Antibody Fv variants against citrate lyase acyl carrier protein

Our target was the citrate lyase acyl carrier protein from Bacillota: MRVTRTAKAGTLESNDIFIMVSPSEAEGVTLELQSIVLAQFGRQIRETILRTVAARGVTQISILAQDRGALDYTIEARVETALDRALAEPGVIL

We started from this Fv, with VH and VL each numbered sequentially: VH: EVQLVQSGAEVKKPGSSVKVSCKASGGSFSISFISWVRQAPGQGLEWMGVILPFSGRTNYAQKFQGRVTITADESTSTAYMELSSLRSEDTAVYYCARMDVEQEALAYWGQGTLVTVSS VL: NFMLTQPHSVSESPGKTVTISCTRSSGSISSHWVQWYQQRPGSAPTTVIYEYDKRPSGVPDRFSGSIDSSSNSASLTISGLKTEDEADYYCQSFVPSNFYLVFGGGTKLTVL

A model of the two together, with the target as the first chain:
């Protein structure tokens, strides 16, 4: 499954993560992760994002993530919402 | 609050190089996207490339690949654009601009730097 | 990748409405959001529309944006034209996969 339009979820406020998903011309998942806790938790954040994308069966996507200290369940929720919005039929408001 | 201040105008000879600086204040420099855009006299906006200061990642427009180098110094919150092998058609105003990621727009622009290439 | 094509110039009288088109050469206009910039002589560009049809704070509501999938284009519409709207207008898309920006060629708006 591939993403065909840009969508976003989350905010740049404390304890949140901003997620933008967009089409990718190449097969695979591309992730640019920026985080205020990257040195300590970057691997965990990356794994949570990639696991959530994989659980949705998405194999062709570009992701930009800017984290301000979100908990794992917040990261999962934002990724799922962004994917729901990107995969929604035209005219469906989420 | 976000401000971008560029280095001053330059006059260069063909075949030389120019390096323009762009000092950022306000906002977080490390998570920003800094693009360089030029505009020749009477012409449109021409995207040259981008740097992500956090990772040092760059991407350049095909037209400038091999002649342009974009760098960033997080300690001074300054981005740089260097253009080599200058020609008269490189005479332009060079802008740095910071993207507002939520809008996917260049929301903050420097004042522009005129580079004149003449023999 | 793709190009964004704009008419070179448009003109219209004060009080009237003008529409500036931005046509995408390949792929769908729906894939990547379209932004619009206004540039007055001697100044850096400023954002007037983002995400196809949203206005930044301070931009008058007579500026509006839209897309049309059948023509694969975005449009900037300026109603109630004022002489201060005379400027160059650029559309732009951002491709996050490689952080690539695409600008349209620009449109000179003359208010007669």
């Amino acid at each position: 499954m591939r993403v065909t339009r840009t969508a976003k979820a989350g905010t740049l406020e404390s304890n949140d993560i901003f997620i933008m998903v967009s089409p990718s011309e190449a097969e695979g998942v591309t992730l640019e992760l920026q985080s205020i806790v990257l040195a300590q938790f970057g691997r965990q954040i990356r794994e949570t994002i990639l696991r959530t994308v994989a659980a949705r069966g998405v194999t062709q996507i570009s992701i930009l993530a800017q984290d301000r200290g979100a908990l794992d369940y917040t990261i999962e929720a934002r990724v799922e919402t962004a994917l729901d919005r990107a995969l929604a039929e035209p005219g469906v408001i989420l | 609050e976000v401000q971008l201040v560029q280095s001053g105008a330059e006059v260069k000879k063909p075949g030389s190089s120019v390096k323009v600086s762009c000092k950022a204040s306000g906002g977080s420099f490390s998570i920003s996207f800094i693009s360089w855009v030029r505009q020749a006299p009477g012409q449109g906006l021409e995207w040259m490339g981008v740097i992500l200061p956090f990772s040092g990642r760059t991407n350049y427009a095909q037209k400038f690949q091999g002649r342009v180098t974009i760098t960033a110094d997080e300690s001074t919150s300054t981005a740089y654009m260097e253009l080599s092998s200058l020609r008269s058609e490189d005479t332009a105003v060079y802008y740095c601009a910071r993207m507002d990621v939520e809008q996917e727009a260049l929301a903050y622009w420097g004042q522009g730097t005129l580079v004149t290439v003449s023999s | 990748n793709f190009m964004l094509t704009q008419p070179h110039s448009v003109s219209e009288s004060p009080g009237k409405t003008v529409t500036i088109s931005c046509t995408r050469s390949s792929g769908s206009i729906s894939s990547h959001w379209v932004q619009w910039y206004q540039q007055r002589p001697g100044s850096a560009p400023t954002t007037v529309i983002y995400e196809y049809d949203k206005r930044p704070s301070g931009v008058p509501d007579r500026f509006s944006g839209s897309i049309d999938s059948s023509s694969n284009s975005a449009s900037l519409t300026i109603s109630g034209l004022k002489t201060e709207d005379e400027a160059d207008y650029y559309c732009q898309s951002f491709v996050p996969s490689n952080f690539y920006l695409v600008f349209g060629g620009g449109t000179k708006l003359t208010v007669l």

The structures and binding outcomes here are all predictions, with no affinity measurements behind them.

1. We began in CDR-H3 with VH E102L. The glutamate lay against target Phe18, and its backbone hydrogen-bonded to target Lys8. Predicted binding was about the same, so the starting design remained the current lead. Leucine kept those contacts and also reached target Leu12. A backbone hydrogen bond needs no particular side chain, which may be why the charge was dispensable.

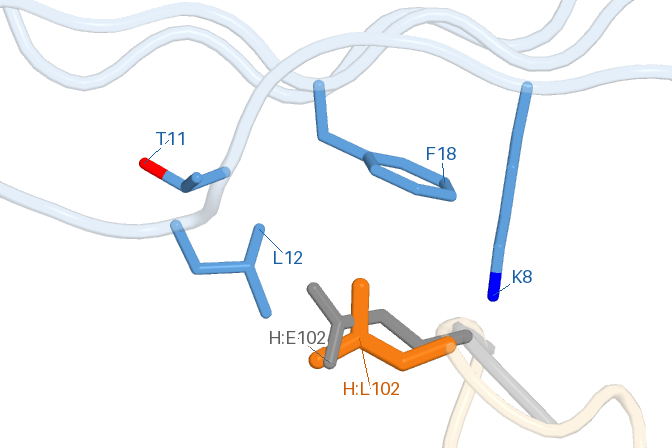
VH E102L, with the old side chain in gray, the new one in orange, and target Lys8, Thr11, Leu12 and Phe18 in blue. Here and below, any dashes link polar atoms that lie close in one sampled model; a bond that most other predictions lack is treated as absent in the text.

2. Next door, VH Q103S shortened a glutamine that had no lasting contact with the target. This design was predicted to bind better and became the current lead. Serine made no lasting contact either, so the contacts did not explain the gain.

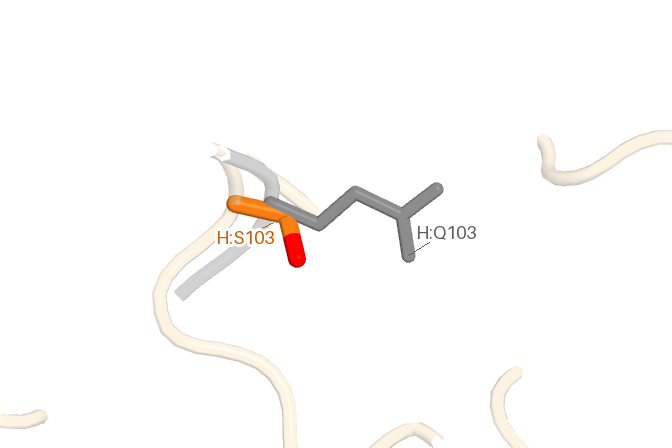
VH Q103S, with no target residue near enough to be drawn.

3. Over in CDR-L3, VL V95I enlarged a valine that did not steadily touch the target. The edit was predicted to be tolerated, without benefit, and was not kept. Isoleucine found no partner, and VL Ser31 lost its hydrogen bond to the backbone of target Thr4, apparently at little cost.

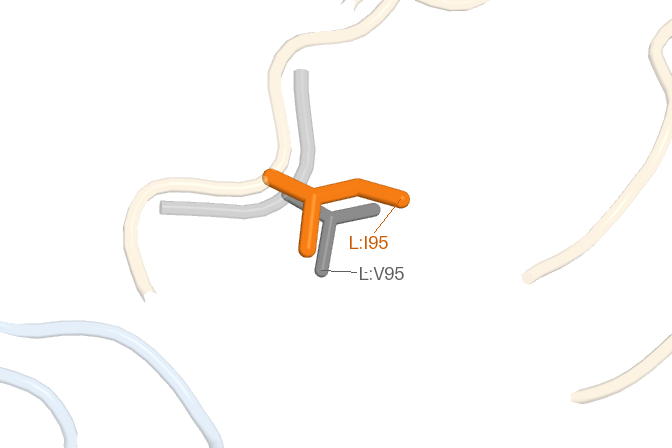
VL V95I, with no target residue within drawing range.

4. VH V101F put an aromatic ring into CDR-H3, where valine rested on target Phe18 and Leu64. The modelled interaction hardly changed, and valine stayed. Phenylalanine held the same partners and added target Gln66, so the smaller side chain probably already covered the useful part of this hydrophobic patch.

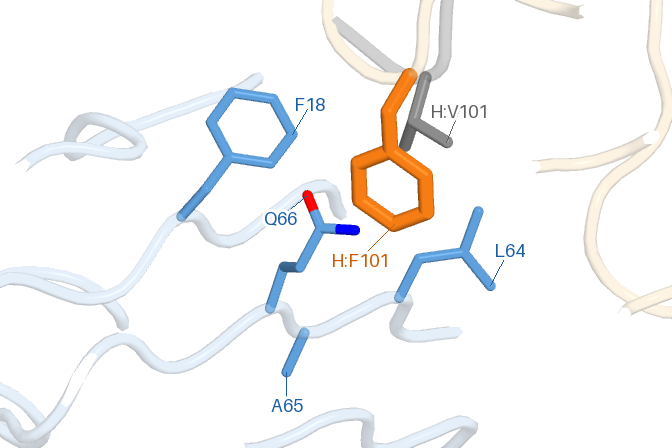
VH V101F beside target Phe18, Leu64, Ala65 and Gln66.

5. With VL F99S, a CDR-L3 ring lying against target Glu32 gave way to a small polar side chain. Predicted binding was weaker, and the current lead stood. Serine made no steady contact, and VL Trp33 also lost its packing against target Ala7. A ring can cover the methylene groups of a glutamate, and serine was probably too short to do that job.

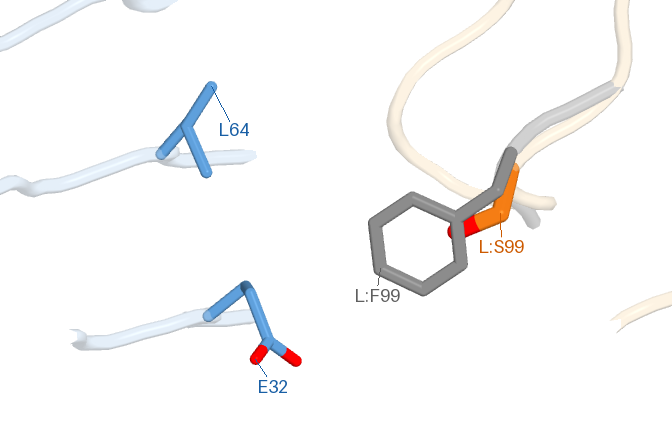
VL F99S with target Glu32 and Leu64.

6. VH A107G removed the methyl group of a CDR-H3 alanine that had no persistent target contact. The design was neither a better nor a poorer predicted binder, and it was set aside. Glycine did not engage the target either, and any added loop flexibility seemed to matter little.

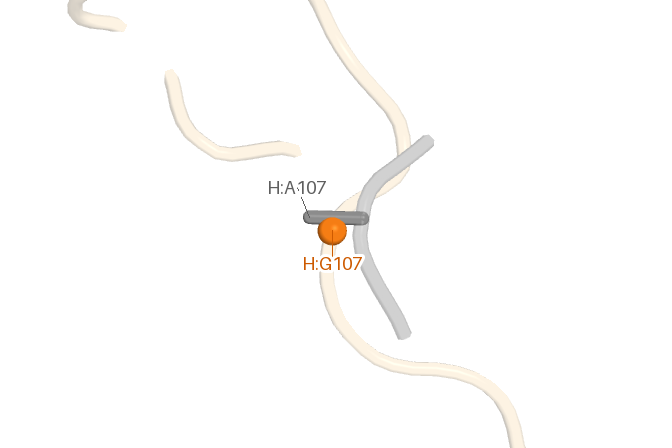
VH A107G, with no target residue close enough to show.

7. In CDR-L2, VL E51Y exchanged the glutamate that formed a salt bridge with target Lys8 for a tyrosine. This edit was predicted to be severely damaging, and glutamate was retained. The complex could not be modelled with confidence, so we had no reliable new contacts to inspect. The likeliest cause was the loss of the charge pair, although the bulk of the ring may have contributed.

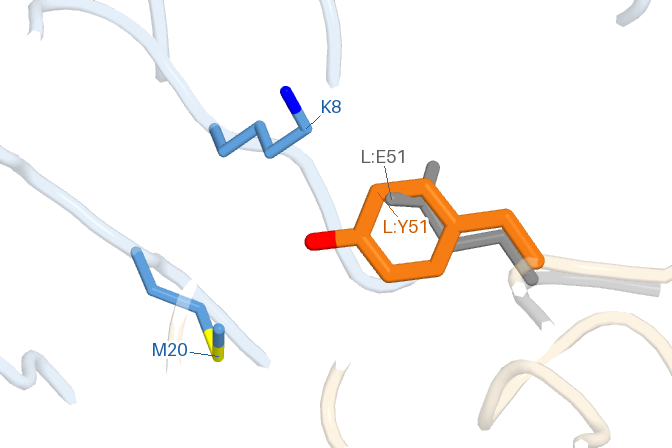
VL E51Y with target Lys8 and Met20.

8. VL S31N took us to CDR-L1. The serine hydrogen-bonded to the backbone of target Thr4 and used its own backbone to bond with target Thr6. Predicted binding held level, leaving the current lead in place. Asparagine preserved these bonds and also touched target Pro23. Much of this pairing ran through the main chain, which probably let either small polar residue serve.

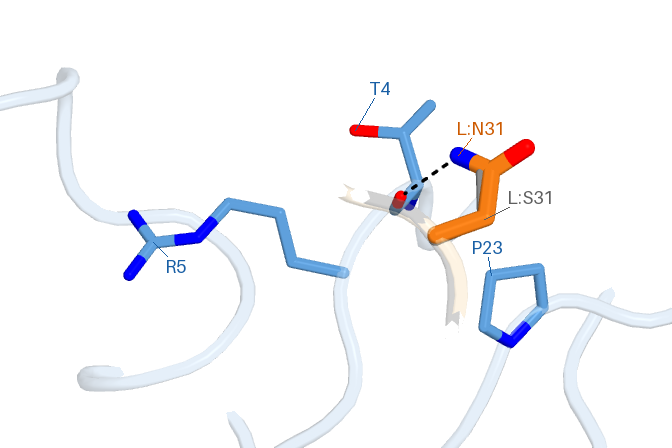
VL S31N near target Thr4, Arg5 and Pro23.

9. One position earlier, VL S30G stripped the side chain from a serine that only grazed target Thr4, Arg5 and Thr6. The design was predicted to bind about as well and was not carried forward. Glycine still brushed target Thr4 and Arg5, suggesting that the serine side chain had contributed little.

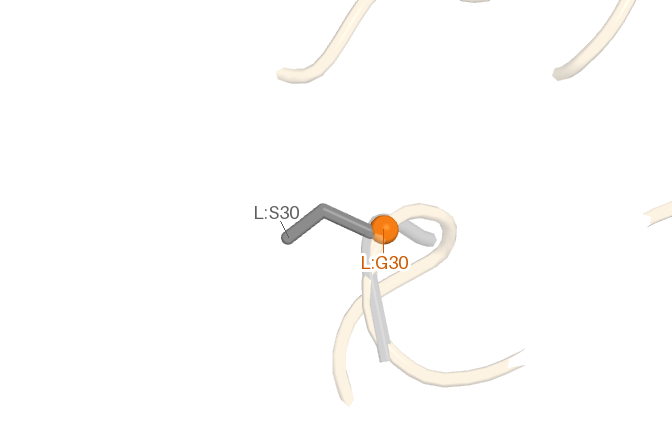
VL S30G, with no target residue near enough to appear.

10. In CDR-H1, VH I31F replaced an isoleucine that leaned on target Gln34 and hydrogen-bonded through its backbone to target Gln66. The modelled interaction got stronger, and the edit joined VH Q103S in the current lead. Phenylalanine kept the backbone bond while spreading across target Gln34, Ser35, Gln66 and Arg68. These strand residues are polar, but their methylene groups and flat amide or guanidinium ends offer a ring plenty of surface. That broader fit likely accounted for the gain.

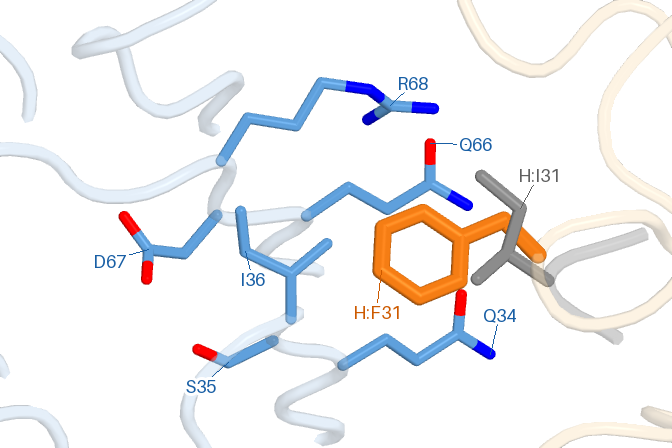
VH I31F among target Gln34, Ser35, Ile36, Gln66, Asp67 and Arg68.

11. Back in CDR-L3, VL P96Q changed a proline that sat against target Ser22. The result was a better predicted binder, which became the current lead. Glutamine hydrogen-bonded to the backbones of target Met20 and Ser62 and to the Ser62 side chain, while packing against target Met20, Ser22 and Leu64. Elsewhere, VL Trp33 gained a hydrogen bond to the backbone of target Thr6, and VL Ser97 traded its backbone bond to target Ser62 for contact with target Ser24. An amide can both donate and accept hydrogen bonds, so glutamine probably helped by satisfying polar groups that the proline ring could not.

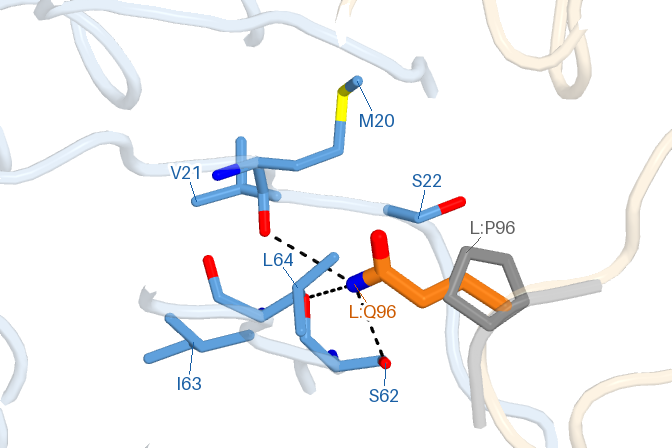
VL P96Q with target Met20, Val21, Ser22, Ser62, Ile63 and Leu64.

12. VL H32D placed an aspartate in CDR-L1, where histidine had rested on target Pro23. The design was predicted to bind far worse and was dropped. Aspartate merely skimmed target Thr6. VL Trp33 lost its bond to the backbone of that threonine, and VH Val101 came away from target Leu64. VL Ser31 regained a bond to the backbone of target Thr4, but VL Lys54 now sat near the like charge of target Lys8. Losing the ring against the proline, or bringing in an unpaired carboxylate, may have unsettled the wider interface.

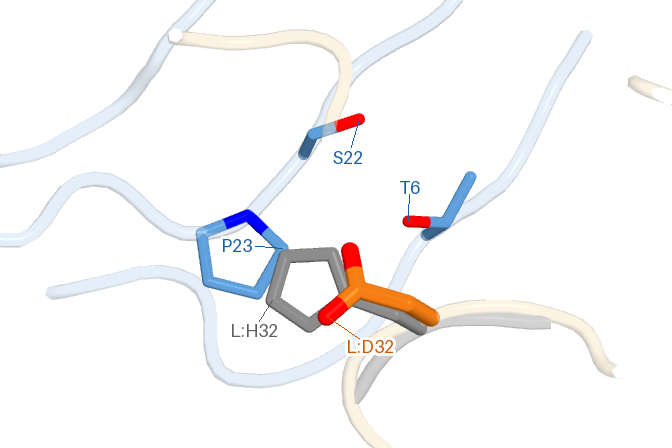
VL H32D beside target Thr6, Ser22 and Pro23.

13. VL S30Y put a large aromatic residue in place of the CDR-L1 serine, which now lightly touched target Thr4 and Arg5. There was little change in predicted binding, so serine stayed. Tyrosine lay against target Arg5 and Pro90, and VL Ser31 recovered its bond to the backbone of target Thr4. With glycine, serine and tyrosine all faring alike, this position looked peripheral.

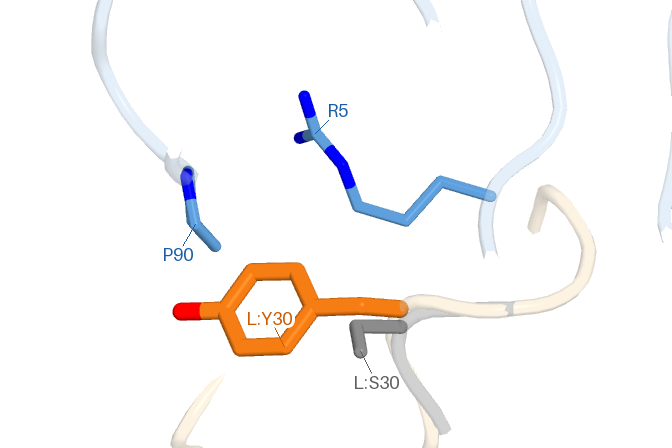
VL S30Y with target Arg5 and Pro90.

14. In CDR-H2, VH R57N swapped the arginine that formed a salt bridge with target Glu32 for a shorter, neutral residue. The edit was predicted to be tolerated, though it did not displace the current lead. Asparagine scarcely reached the glutamate. Perhaps this salt bridge had only just repaid the cost of taking its charges out of water.

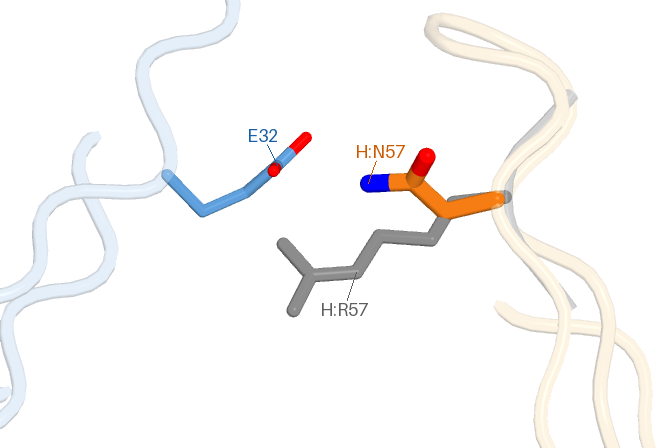
VH R57N with target Glu32.

15. VH E102R reversed the charge of the CDR-H3 glutamate, which now lay on target Leu12 and Phe18 and still bonded through its backbone to target Lys8. The modelled interaction was about as strong as before, and the edit was not adopted. Arginine reproduced all these contacts. Acidic, hydrophobic and basic residues had behaved similarly here, pointing to a role for the backbone and the aliphatic stem they share.

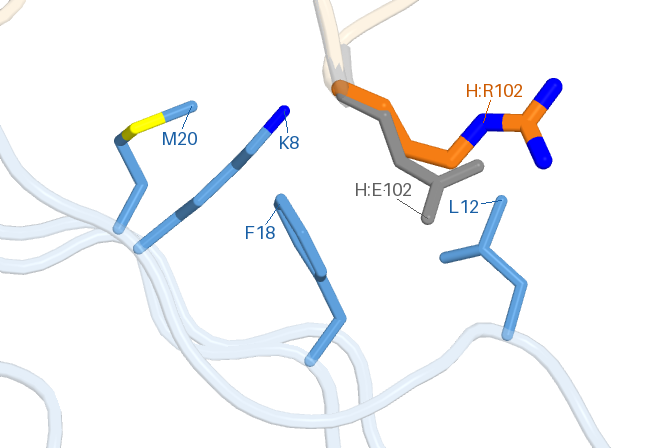
VH E102R near target Lys8, Leu12, Phe18 and Met20.

16. In the same loop, VH E104F substituted a ring for the glutamate that touched target Met20. Predicted binding was essentially unchanged, and the current lead was kept. Phenylalanine also touched the methionine, while VH Val101 lost contact with target Leu64 and VL Trp33 lost its bond to the backbone of target Thr6. Aromatic rings often suit methionine, but any local benefit may have been offset by those losses.

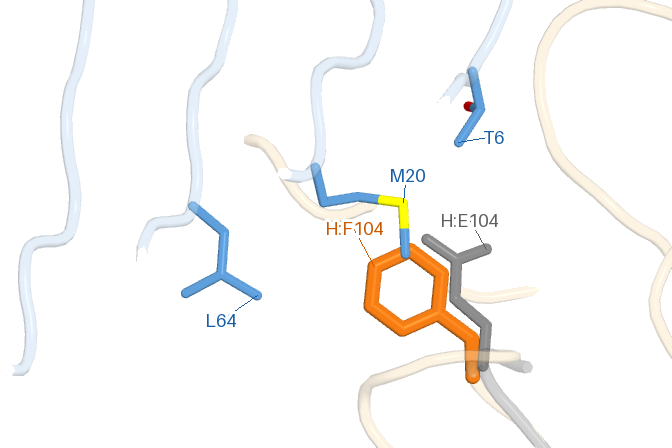
VH E104F with target Thr6, Met20 and Leu64.

The best design overall carried VH I31F, VH Q103S and VL P96Q, and was predicted to bind far better than the start, with a confidently modelled interface: VH: EVQLVQSGAEVKKPGSSVKVSCKASGGSFSFSFISWVRQAPGQGLEWMGVILPFSGRTNYAQKFQGRVTITADESTSTAYMELSSLRSEDTAVYYCARMDVESEALAYWGQGTLVTVSS VL: NFMLTQPHSVSESPGKTVTISCTRSSGSISSHWVQWYQQRPGSAPTTVIYEYDKRPSGVPDRFSGSIDSSSNSASLTISGLKTEDEADYYCQSFVQSNFYLVFGGGTKLTVL

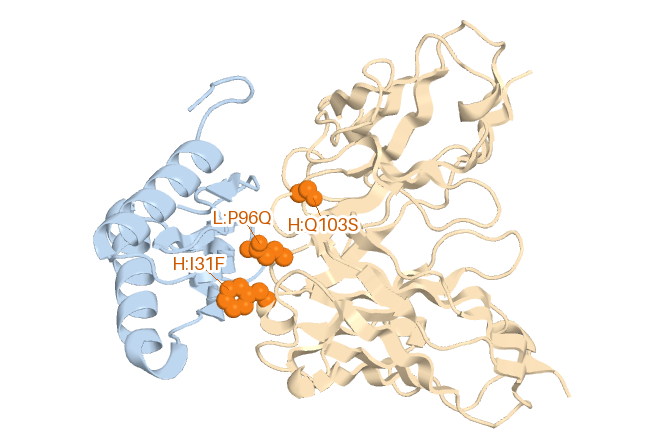
The whole final complex, with the target in pale blue, the binder in pale orange and the side chains that differ from the start as orange spheres.

So what did this target want from a binder? The predictions favored side chains that fitted closely against its strands: an aromatic ring at VH 31 across target Gln34, Ser35, Gln66 and Arg68, and a glutamine at VL 96 to hydrogen-bond with target Met20 and Ser62. They also preferred serine to glutamine at VH 103, for reasons the contacts left open.

They favored keeping the acidic VL Glu51 opposite target Lys8, the ring of VL His32 on target Pro23, and the ring of VL Phe99 on target Glu32. The edits to avoid were tyrosine at VL 51 and aspartate at VL 32 above all, followed by serine at VL 99, although each was the only replacement tried at its position.

There was more freedom at VL 30, 31 and 95 and at VH 57, 101, 102, 104 and 107, where the edits tried left predicted binding about level. Extra contact alone was often not enough, and salt bridges were not all equal: in these predictions, the one to target Glu32 could be spared, while the one to target Lys8 appeared well worth protecting.